Side-chain requirements of a minibinder against the GTPase ArgK

The target was ArgK, a bacterial GTPase. Its binding site comprised a largely hydrophobic helical surface bordered by more polar loops.

Target sequence: MPVSSELIEKLRSSDKKTLAKVLTKVENEEEGSEEILKEIFKFTGNAHRIGITGPPGAGKSTLTNNLIKLMTEKGFKVGVIAVDPTSPFTGGALLGDRIRMQDSGMLENVFIRSMATRGSLGGLCKNVVEACDVLDASGKDFILIETVGVGQSELDIAQTADTTIVVLVPESGDSVQAMKAGLMEIADIFVLNKSDREGADAVAATIKNIIHLKPPSKDGWVINVIKTTGSQNKGTDLLFDEIISHKNHLRESGFLKEKRKEHLKNKIVDLVSGKLEVNFWNEKRKEDLKKNLNDMLERKNDPYSYTETLLSR

Starting 64-residue minibinder: MSFREFLRDRRRRRRFLRQLRALRREARRLSGPGRELALFILDMYADYARRARRSRRRRYFDDI

Here is the predicted structure of the unmutated complex.
Amino acid sequence: MPVSSELIEKLRSSDKKTLAKVLTKVENEEEGSEEILKEIFKFTGNAHRIGITGPPGAGKSTLTNNLIKLMTEKGFKVGVIAVDPTSPFTGGALLGDRIRMQDSGMLENVFIRSMATRGSLGGLCKNVVEACDVLDASGKDFILIETVGVGQSELDIAQTADTTIVVLVPESGDSVQAMKAGLMEIADIFVLNKSDREGADAVAATIKNIIHLKPPSKDGWVINVIKTTGSQNKGTDLLFDEIISHKNHLRESGFLKEKRKEHLKNKIVDLVSGKLEVNFWNEKRKEDLKKNLNDMLERKNDPYSYTETLLSR
Amino acid sequence: MSFREFLRDRRRRRRFLRQLRALRREARRLSGPGRELALFILDMYADYARRARRSRRRRYFDDI
Repeated sequence: MPVSSELIEKLRSSDKKTLAKVLTKVENEEEGSEEILKEIFKFTGNAHRIGITGPPGAGKSTLTNNLIKLMTEKGFKVGVIAVDPTSPFTGGALLGDRIRMQDSGMLENVFIRSMATRGSLGGLCKNVVEACDVLDASGKDFILIETVGVGQSELDIAQTADTTIVVLVPESGDSVQAMKAGLMEIADIFVLNKSDREGADAVAATIKNIIHLKPPSKDGWVINVIKTTGSQNKGTDLLFDEIISHKNHLRESGFLKEKRKEHLKNKIVDLVSGKLEVNFWNEKRKEDLKKNLNDMLERKNDPYSYTETLLSR
Repeated sequence: MSFREFLRDRRRRRRFLRQLRALRREARRLSGPGRELALFILDMYADYARRARRSRRRRYFDDI
């Protein structure tokens, strides 16, 4: 079904009703969503995509809220996707709970969407990447992607973000133990949040010394540790300056293009894999599987032999 | 040169591990709850370096 030019014009002007409608279609994979994604792709590539990740309890949402306020105060248009593995919910309550803004003009520059990972465990879902394309095409300057769970979503954010921020906190116990080893490898910027605590300066210096034992990265970027106290909105301006420095570095070094090529490769591989899976599991093959499960439970056949038979047809 | 390639050289890997051990001794003297974070990061990098001598399986699309 063809996509109306009226819909595209409203989307590109950041009409909030149209954004919400299109994002719902994309999240639900409704009829027509792929045609919209095809039509808008030529308008993407302009927003800087920022991933905000880290262990539970690090203060990611407070830091994200502080960044949103700072960016909108500077006149930037900001899209936000909060990836919530525990519950989906629709829009408005999330904004009201996270951000209090007195200036209605600033609120017009922010769009926040929560996206569920229901039924998709251990990874940043396809629909989050597509939602970023929608926000990008709508004219956002920045897109913030916040992860709050454990599992693959924390690490997968680097597969779509231009800048990945890993938020750390100088705490002991369960939050440290919940850290994935790979978080330290995906960061372009580290934030040591809650830096008003005893010894935080020395901890930040120690982390920086560890990071700088590594050889320089291919793009020549030197990873920094930015100290913040999110509850007091301290250090957010320094974090924003570091984000801009990284953005400029990627553009001047030419590595933004290389990074975005890798993101496209991953997207295409995922799209092909998904389409092949859907095409393979037609109703006939689903019914065949259903009829053969009991034989395998009774060890009259094995899943490896069954799979070979299924593929050889 | 990537960090993984850097660590495949035995001499570089051993030097990196010695430097981490020195930083670990300093981190043990940190005060406050951030000490545990610093020690975790040090142990993570040490573990990564010890594993780096193993061949990594090539991803199907690494050559694109």

The binder's third helix initially laid L37, F40, I41 and Y45 across target residues V176, M179, M184, I207 and I210. Its second helix covered target L213, its first met K214 and P215, and its tail reached K265. All structures and effects on binding described here were computed, not measured.

The first mutant, A27L+L30V, was a poorer predicted binder than the starting design. Binder position 27 still only grazed target T206, and V30 kept the contact with target A202. However, binder L20 and L23 lost target L213, suggesting that the second helix had loosened.

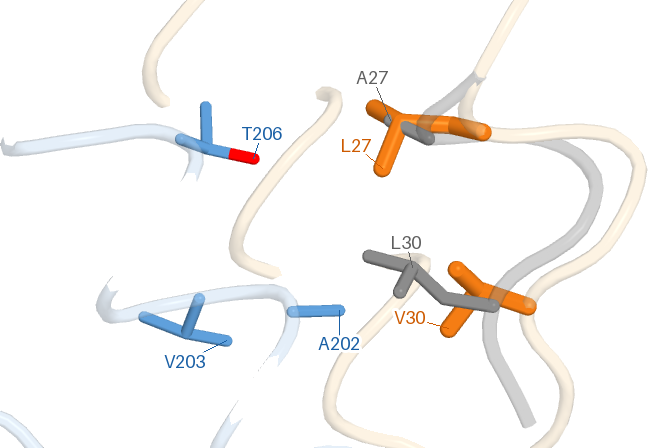
L30V and A27L near target A202, V203 and T206, with old side chains gray, new ones orange and target residues blue. Throughout, dashed lines are the polar contacts of just the one model drawn; the text goes by what most predictions agree on, which may be fewer bonds.

F3E+L37F was computed to be strongly unfavorable, and the binder could not be reliably placed. Binder F3 had rested on target K214 and P215, and L37 on target V176 and M179. Losing an aromatic ring at the first position or crowding the second could have been responsible.

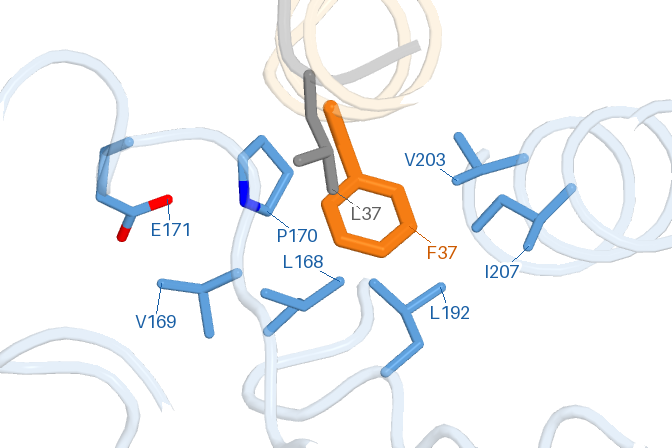
L37F among target P170, E171, V203 and I207.

With G34L+R35L, the design was expected to be a much weaker binder, and no dependable complex emerged. Both original third-helix residues had lightly touched target V203. Glycine allows a close backbone approach, which leucine may have obstructed.

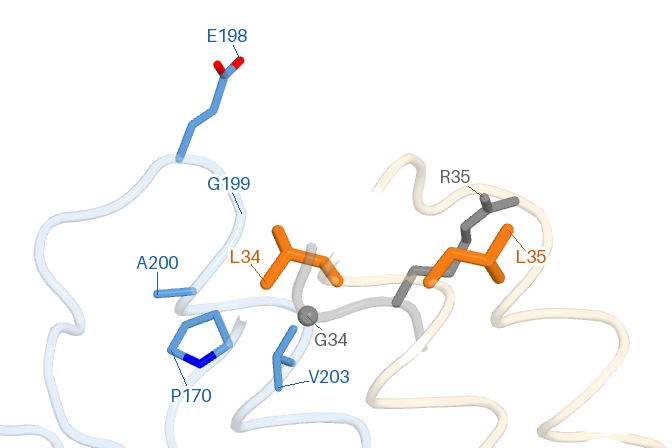
G34L and R35L beside target P170, E198 and V203.

L23I+P33K left predicted binding essentially unchanged and was not retained. Binder I23 preserved leucine's contacts with target N209, I210 and L213, as suits a similarly sized hydrophobe. At the start of the third helix, K33 kept target E171 but gave up P170.

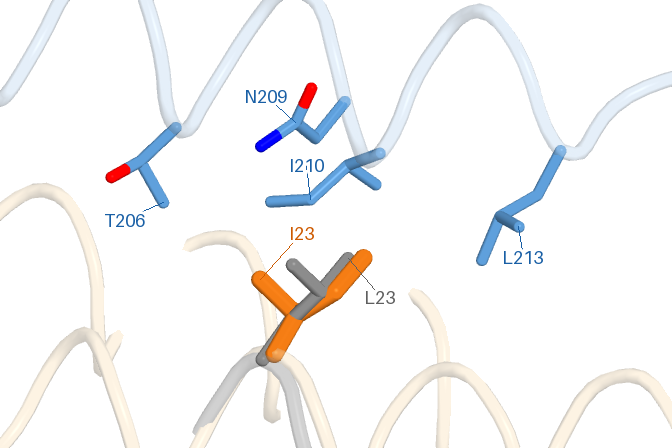
L23I facing target N209, I210 and L213.

The pair F16L+A38T was computed to be unfavorable. In the binder's second helix, L16 still met target L213, while T38 in the third engaged target T206 more fully than alanine had. The contacts did not explain the decline, although leucine offers less surface than phenylalanine.

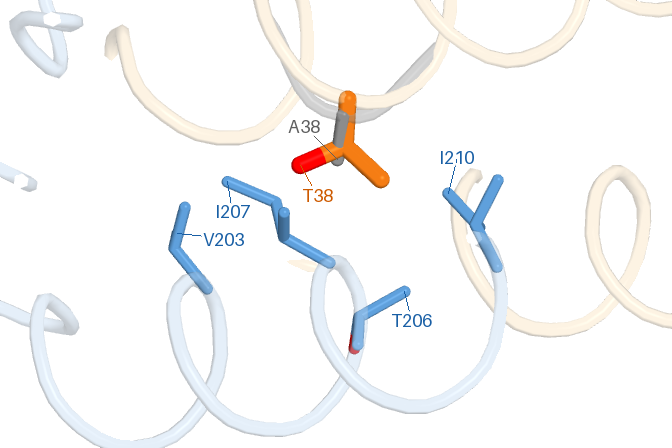
A38T near target V203, T206 and I210.

S31Y+Y45D gave a far poorer predicted binder with no trustworthy placement. Binder S31 had only brushed the target loop at E198, whereas Y45 had lain against target M184, I210 and K214. Burying aspartate's charge there would probably be costly, though the swaps were not separated.

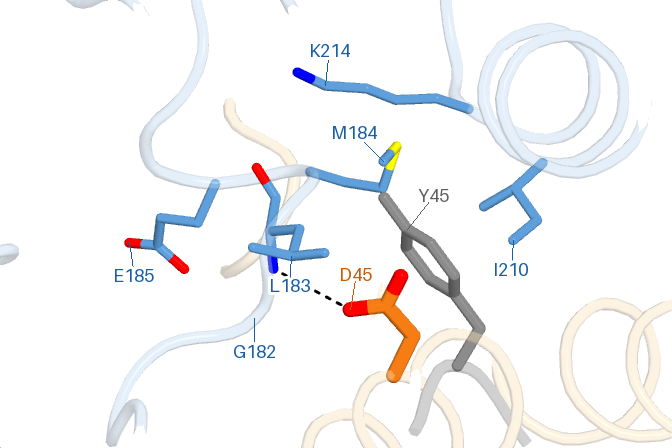
Y45D beside target M184, E185, I210 and K214.

A38I+Y45P+R59Y was computed to be highly unfavorable, again leaving the binding geometry unresolved. Binder A38 and R59 had made only marginal contacts. Proline removed the ring covering target M184 and I210 and, lacking a backbone amide hydrogen, may also have distorted the third helix.

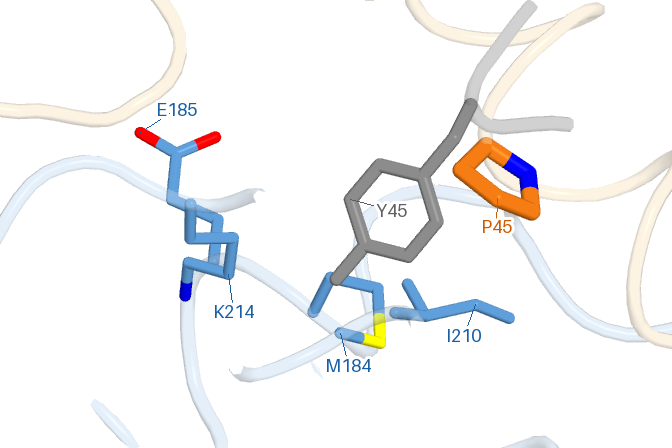
Y45P near target M184, E185, I210 and K214.

F3W+L30Y+Y45M was expected to be a stronger binder and replaced the starting sequence as the best design so far. Where binder F3 had met only target K214 and P215, W3 reached M184, I210, I211 and K214 and hydrogen-bonded through its backbone to E185. Binder M45 retained target M184 and I210, and Y30 stayed on A202. The backbones of binder M1 and R4 gained hydrogen bonds to target K214 and E185, respectively. The larger indole plausibly anchored the first helix and offset contacts lost by binder L20 and L23, but no single swap could be credited.

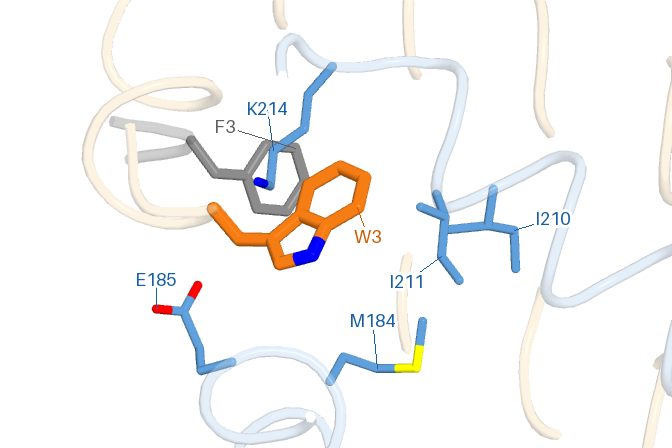
F3W among target M184, E185, I210, I211 and K214, with the earlier binder superimposed on the mutant's pose.

Against this new reference, M1W+F16L was a poorer predicted binder. Binder W1 kept the backbone hydrogen bond to target K214 and added contact with P215, but binder R4 lost its bond to target E185. L16 remained on target L213, yet this second decline involving F16L hinted that the ring mattered.

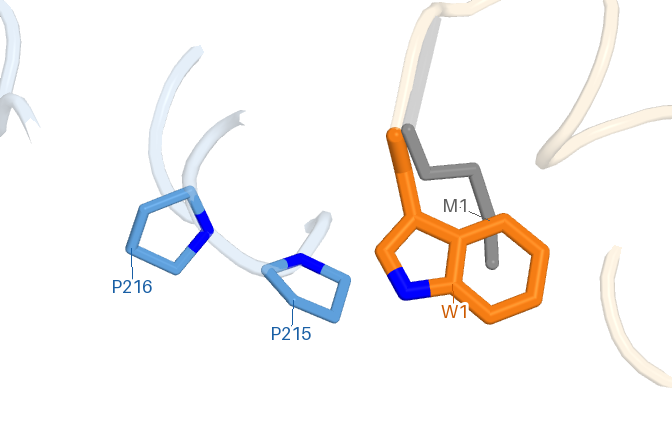
M1W beside target P215 and P216.

R4L+P33A was computed to be roughly neutral and was set aside. Binder L4 preserved the hydrogen bond to target E185, which used the backbone and so needed no arginine. A33, like lysine earlier, touched target E171 but not P170.

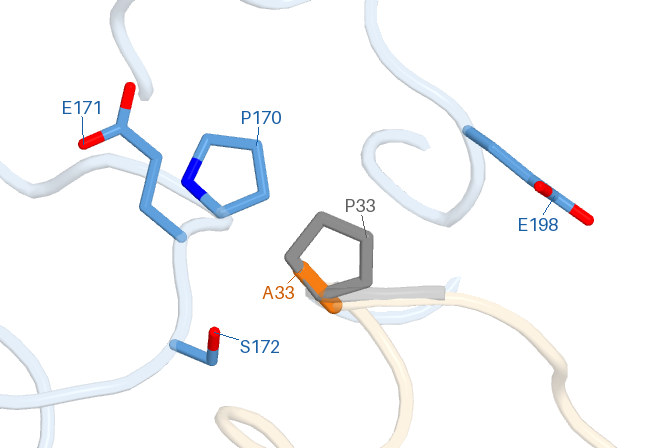
P33A near target P170, E171, S172 and E198.

For G32K+P33H+L37A, expected binding hardly changed, and the best design so far stood. Binder K32 found no stable partner, H33 moved to target E198, and A37 largely gave up leucine's packing against target V176 and V203. A new hydrogen bond from binder E36 to target S172 may have compensated.

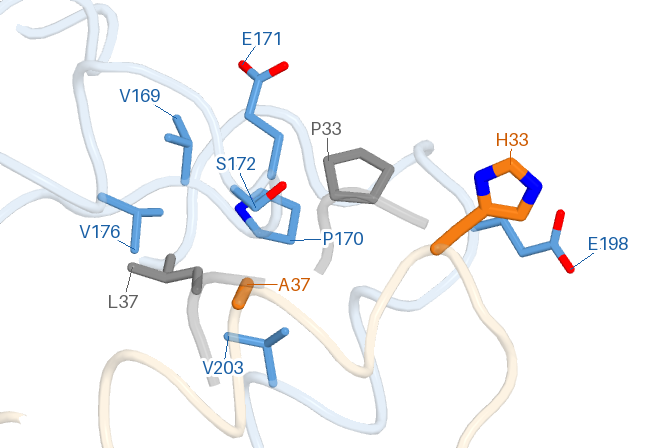
L37A and P33H near target E171, V176, E198 and V203.

The swaps S2D+R4L were computed to be favorable and were carried forward. Neither new residue did more than graze the target. Instead, binder M1 gained a backbone hydrogen bond with target P216 and binder Y48 settled against target E185, although W3 lost its packing on M184 and its backbone bond to E185. The amino terminus may have been reseated. R4L had appeared in a neutral mutant, which pointed to S2D, but neither was tested alone.

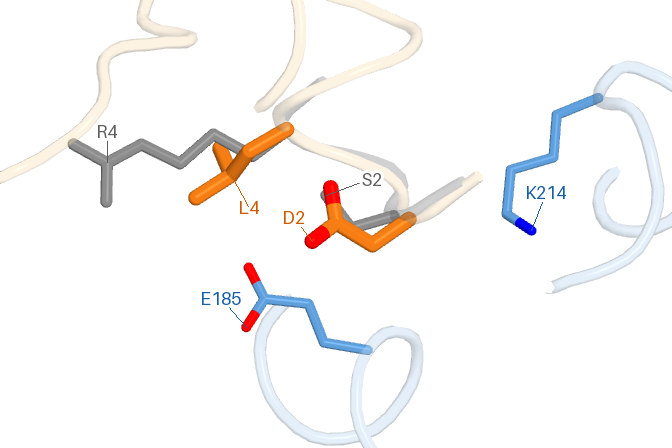
S2D and R4L beside target E185 and K214.

F6M+L37E+I64L was expected to be a weaker binder than the updated design. In the first helix, F6 had spanned target L213, K214 and P215, while M6 reached only P215. Binder E37 hydrogen-bonded to target S172 but lost V176, and L64 stayed on target K265. The polar gains apparently did not repay the lost hydrophobic packing.

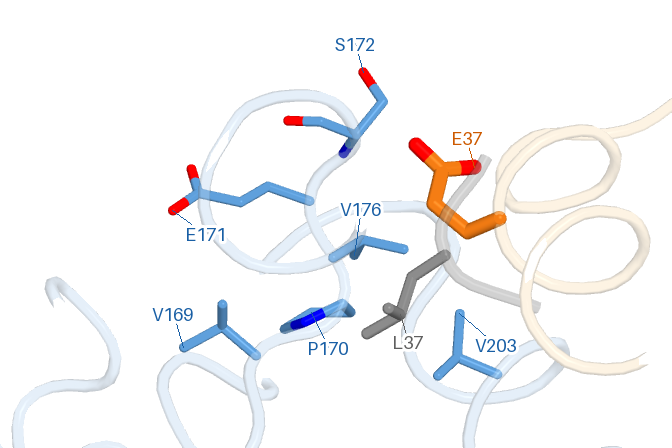
L37E among target E171, S172, V176 and V203.

G34D+L42R+Y48F produced a much poorer predicted binder that could not be positioned with confidence. Binder G34 had shared a backbone hydrogen bond with target E198, L42 had covered target T206 and I210, and Y48 had hydrogen-bonded to target E185. An acid beside E198, a charge against I210 and the missing hydroxyl were all plausible causes.

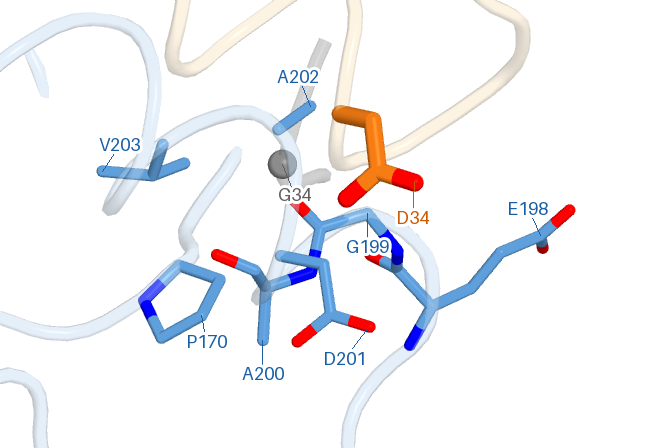
G34D near target P170, E198 and V203, with the mutant superimposed on the earlier design's pose.

The combination F16M+E36L+F61T was computed to be unfavorable. Binder M16 kept target L213 but lost I210, and L36 could not reproduce glutamate's hydrogen bond to the backbone of target G173. In the tail, T61 held target V269 but released K265. Each swap removed an interaction, so the cost may have been shared.

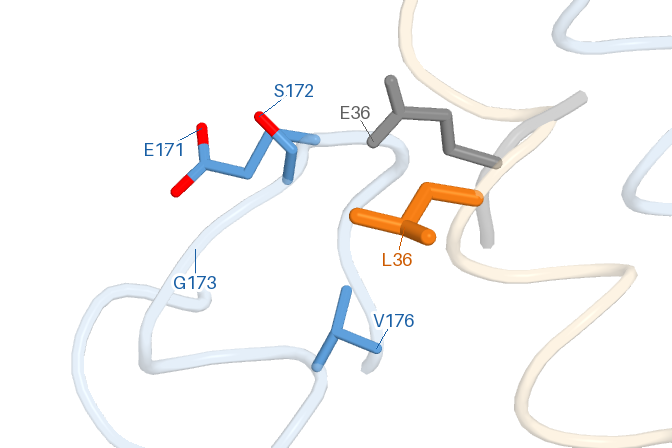
E36L beside target S172, G173 and V176.

W3E+F6W+L23V was expected to be a far weaker binder, with no credible bound arrangement. Glutamate replaced the indole that had lain on target I210 and I211, and would have brought a like charge near E185. Changes to binder F6, over target L213, and L23, over N209, may also have contributed.

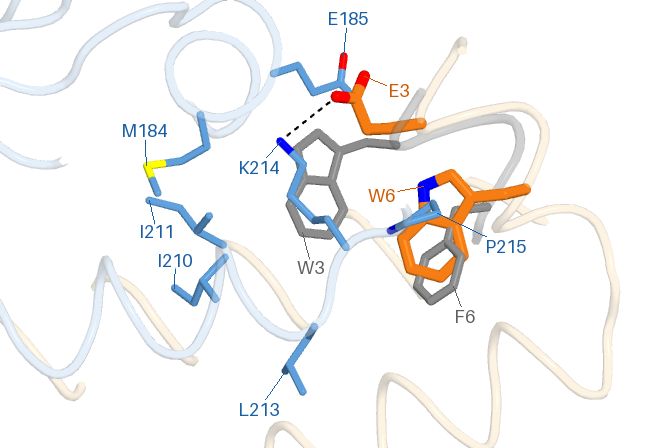
W3E and F6W near target E185, I210, I211, L213 and P215.

The best design overall was S2D+F3W+R4L+L30Y+Y45M, a far better predicted binder than the starting design, with a confidently modelled interface.

Final sequence: MDWLEFLRDRRRRRRFLRQLRALRREARRYSGPGRELALFILDMMADYARRARRSRRRRYFDDI

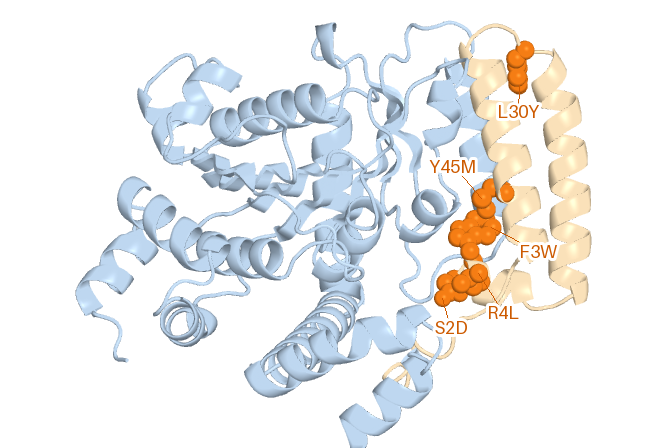
The final complex, with the target pale blue, the binder pale orange and side chains differing from the start as orange spheres.

Overall, the predictions favored hydrophobic coverage of target M184, I207, I210, I211 and L213, although paired and triple swaps left individual preferences as inferences. On the binder, this meant tryptophan at position 3, phenylalanine at 6 and 16, and nonpolar side chains at 41, 42 and 45, the last accommodating methionine. Around that core, the favored design kept glycine at 34 against target E198, glutamate at 36 for the G173 backbone, tyrosine at 48 for E185, and phenylalanine at 61 for K265. Binder position 33 tolerated varied side chains, and 37 appeared to accept leucine or alanine more readily than phenylalanine or glutamate. The predictions disfavored designs with acids at 3 or 45, arginine at 42, proline in the middle of the third helix, or larger residues at 34.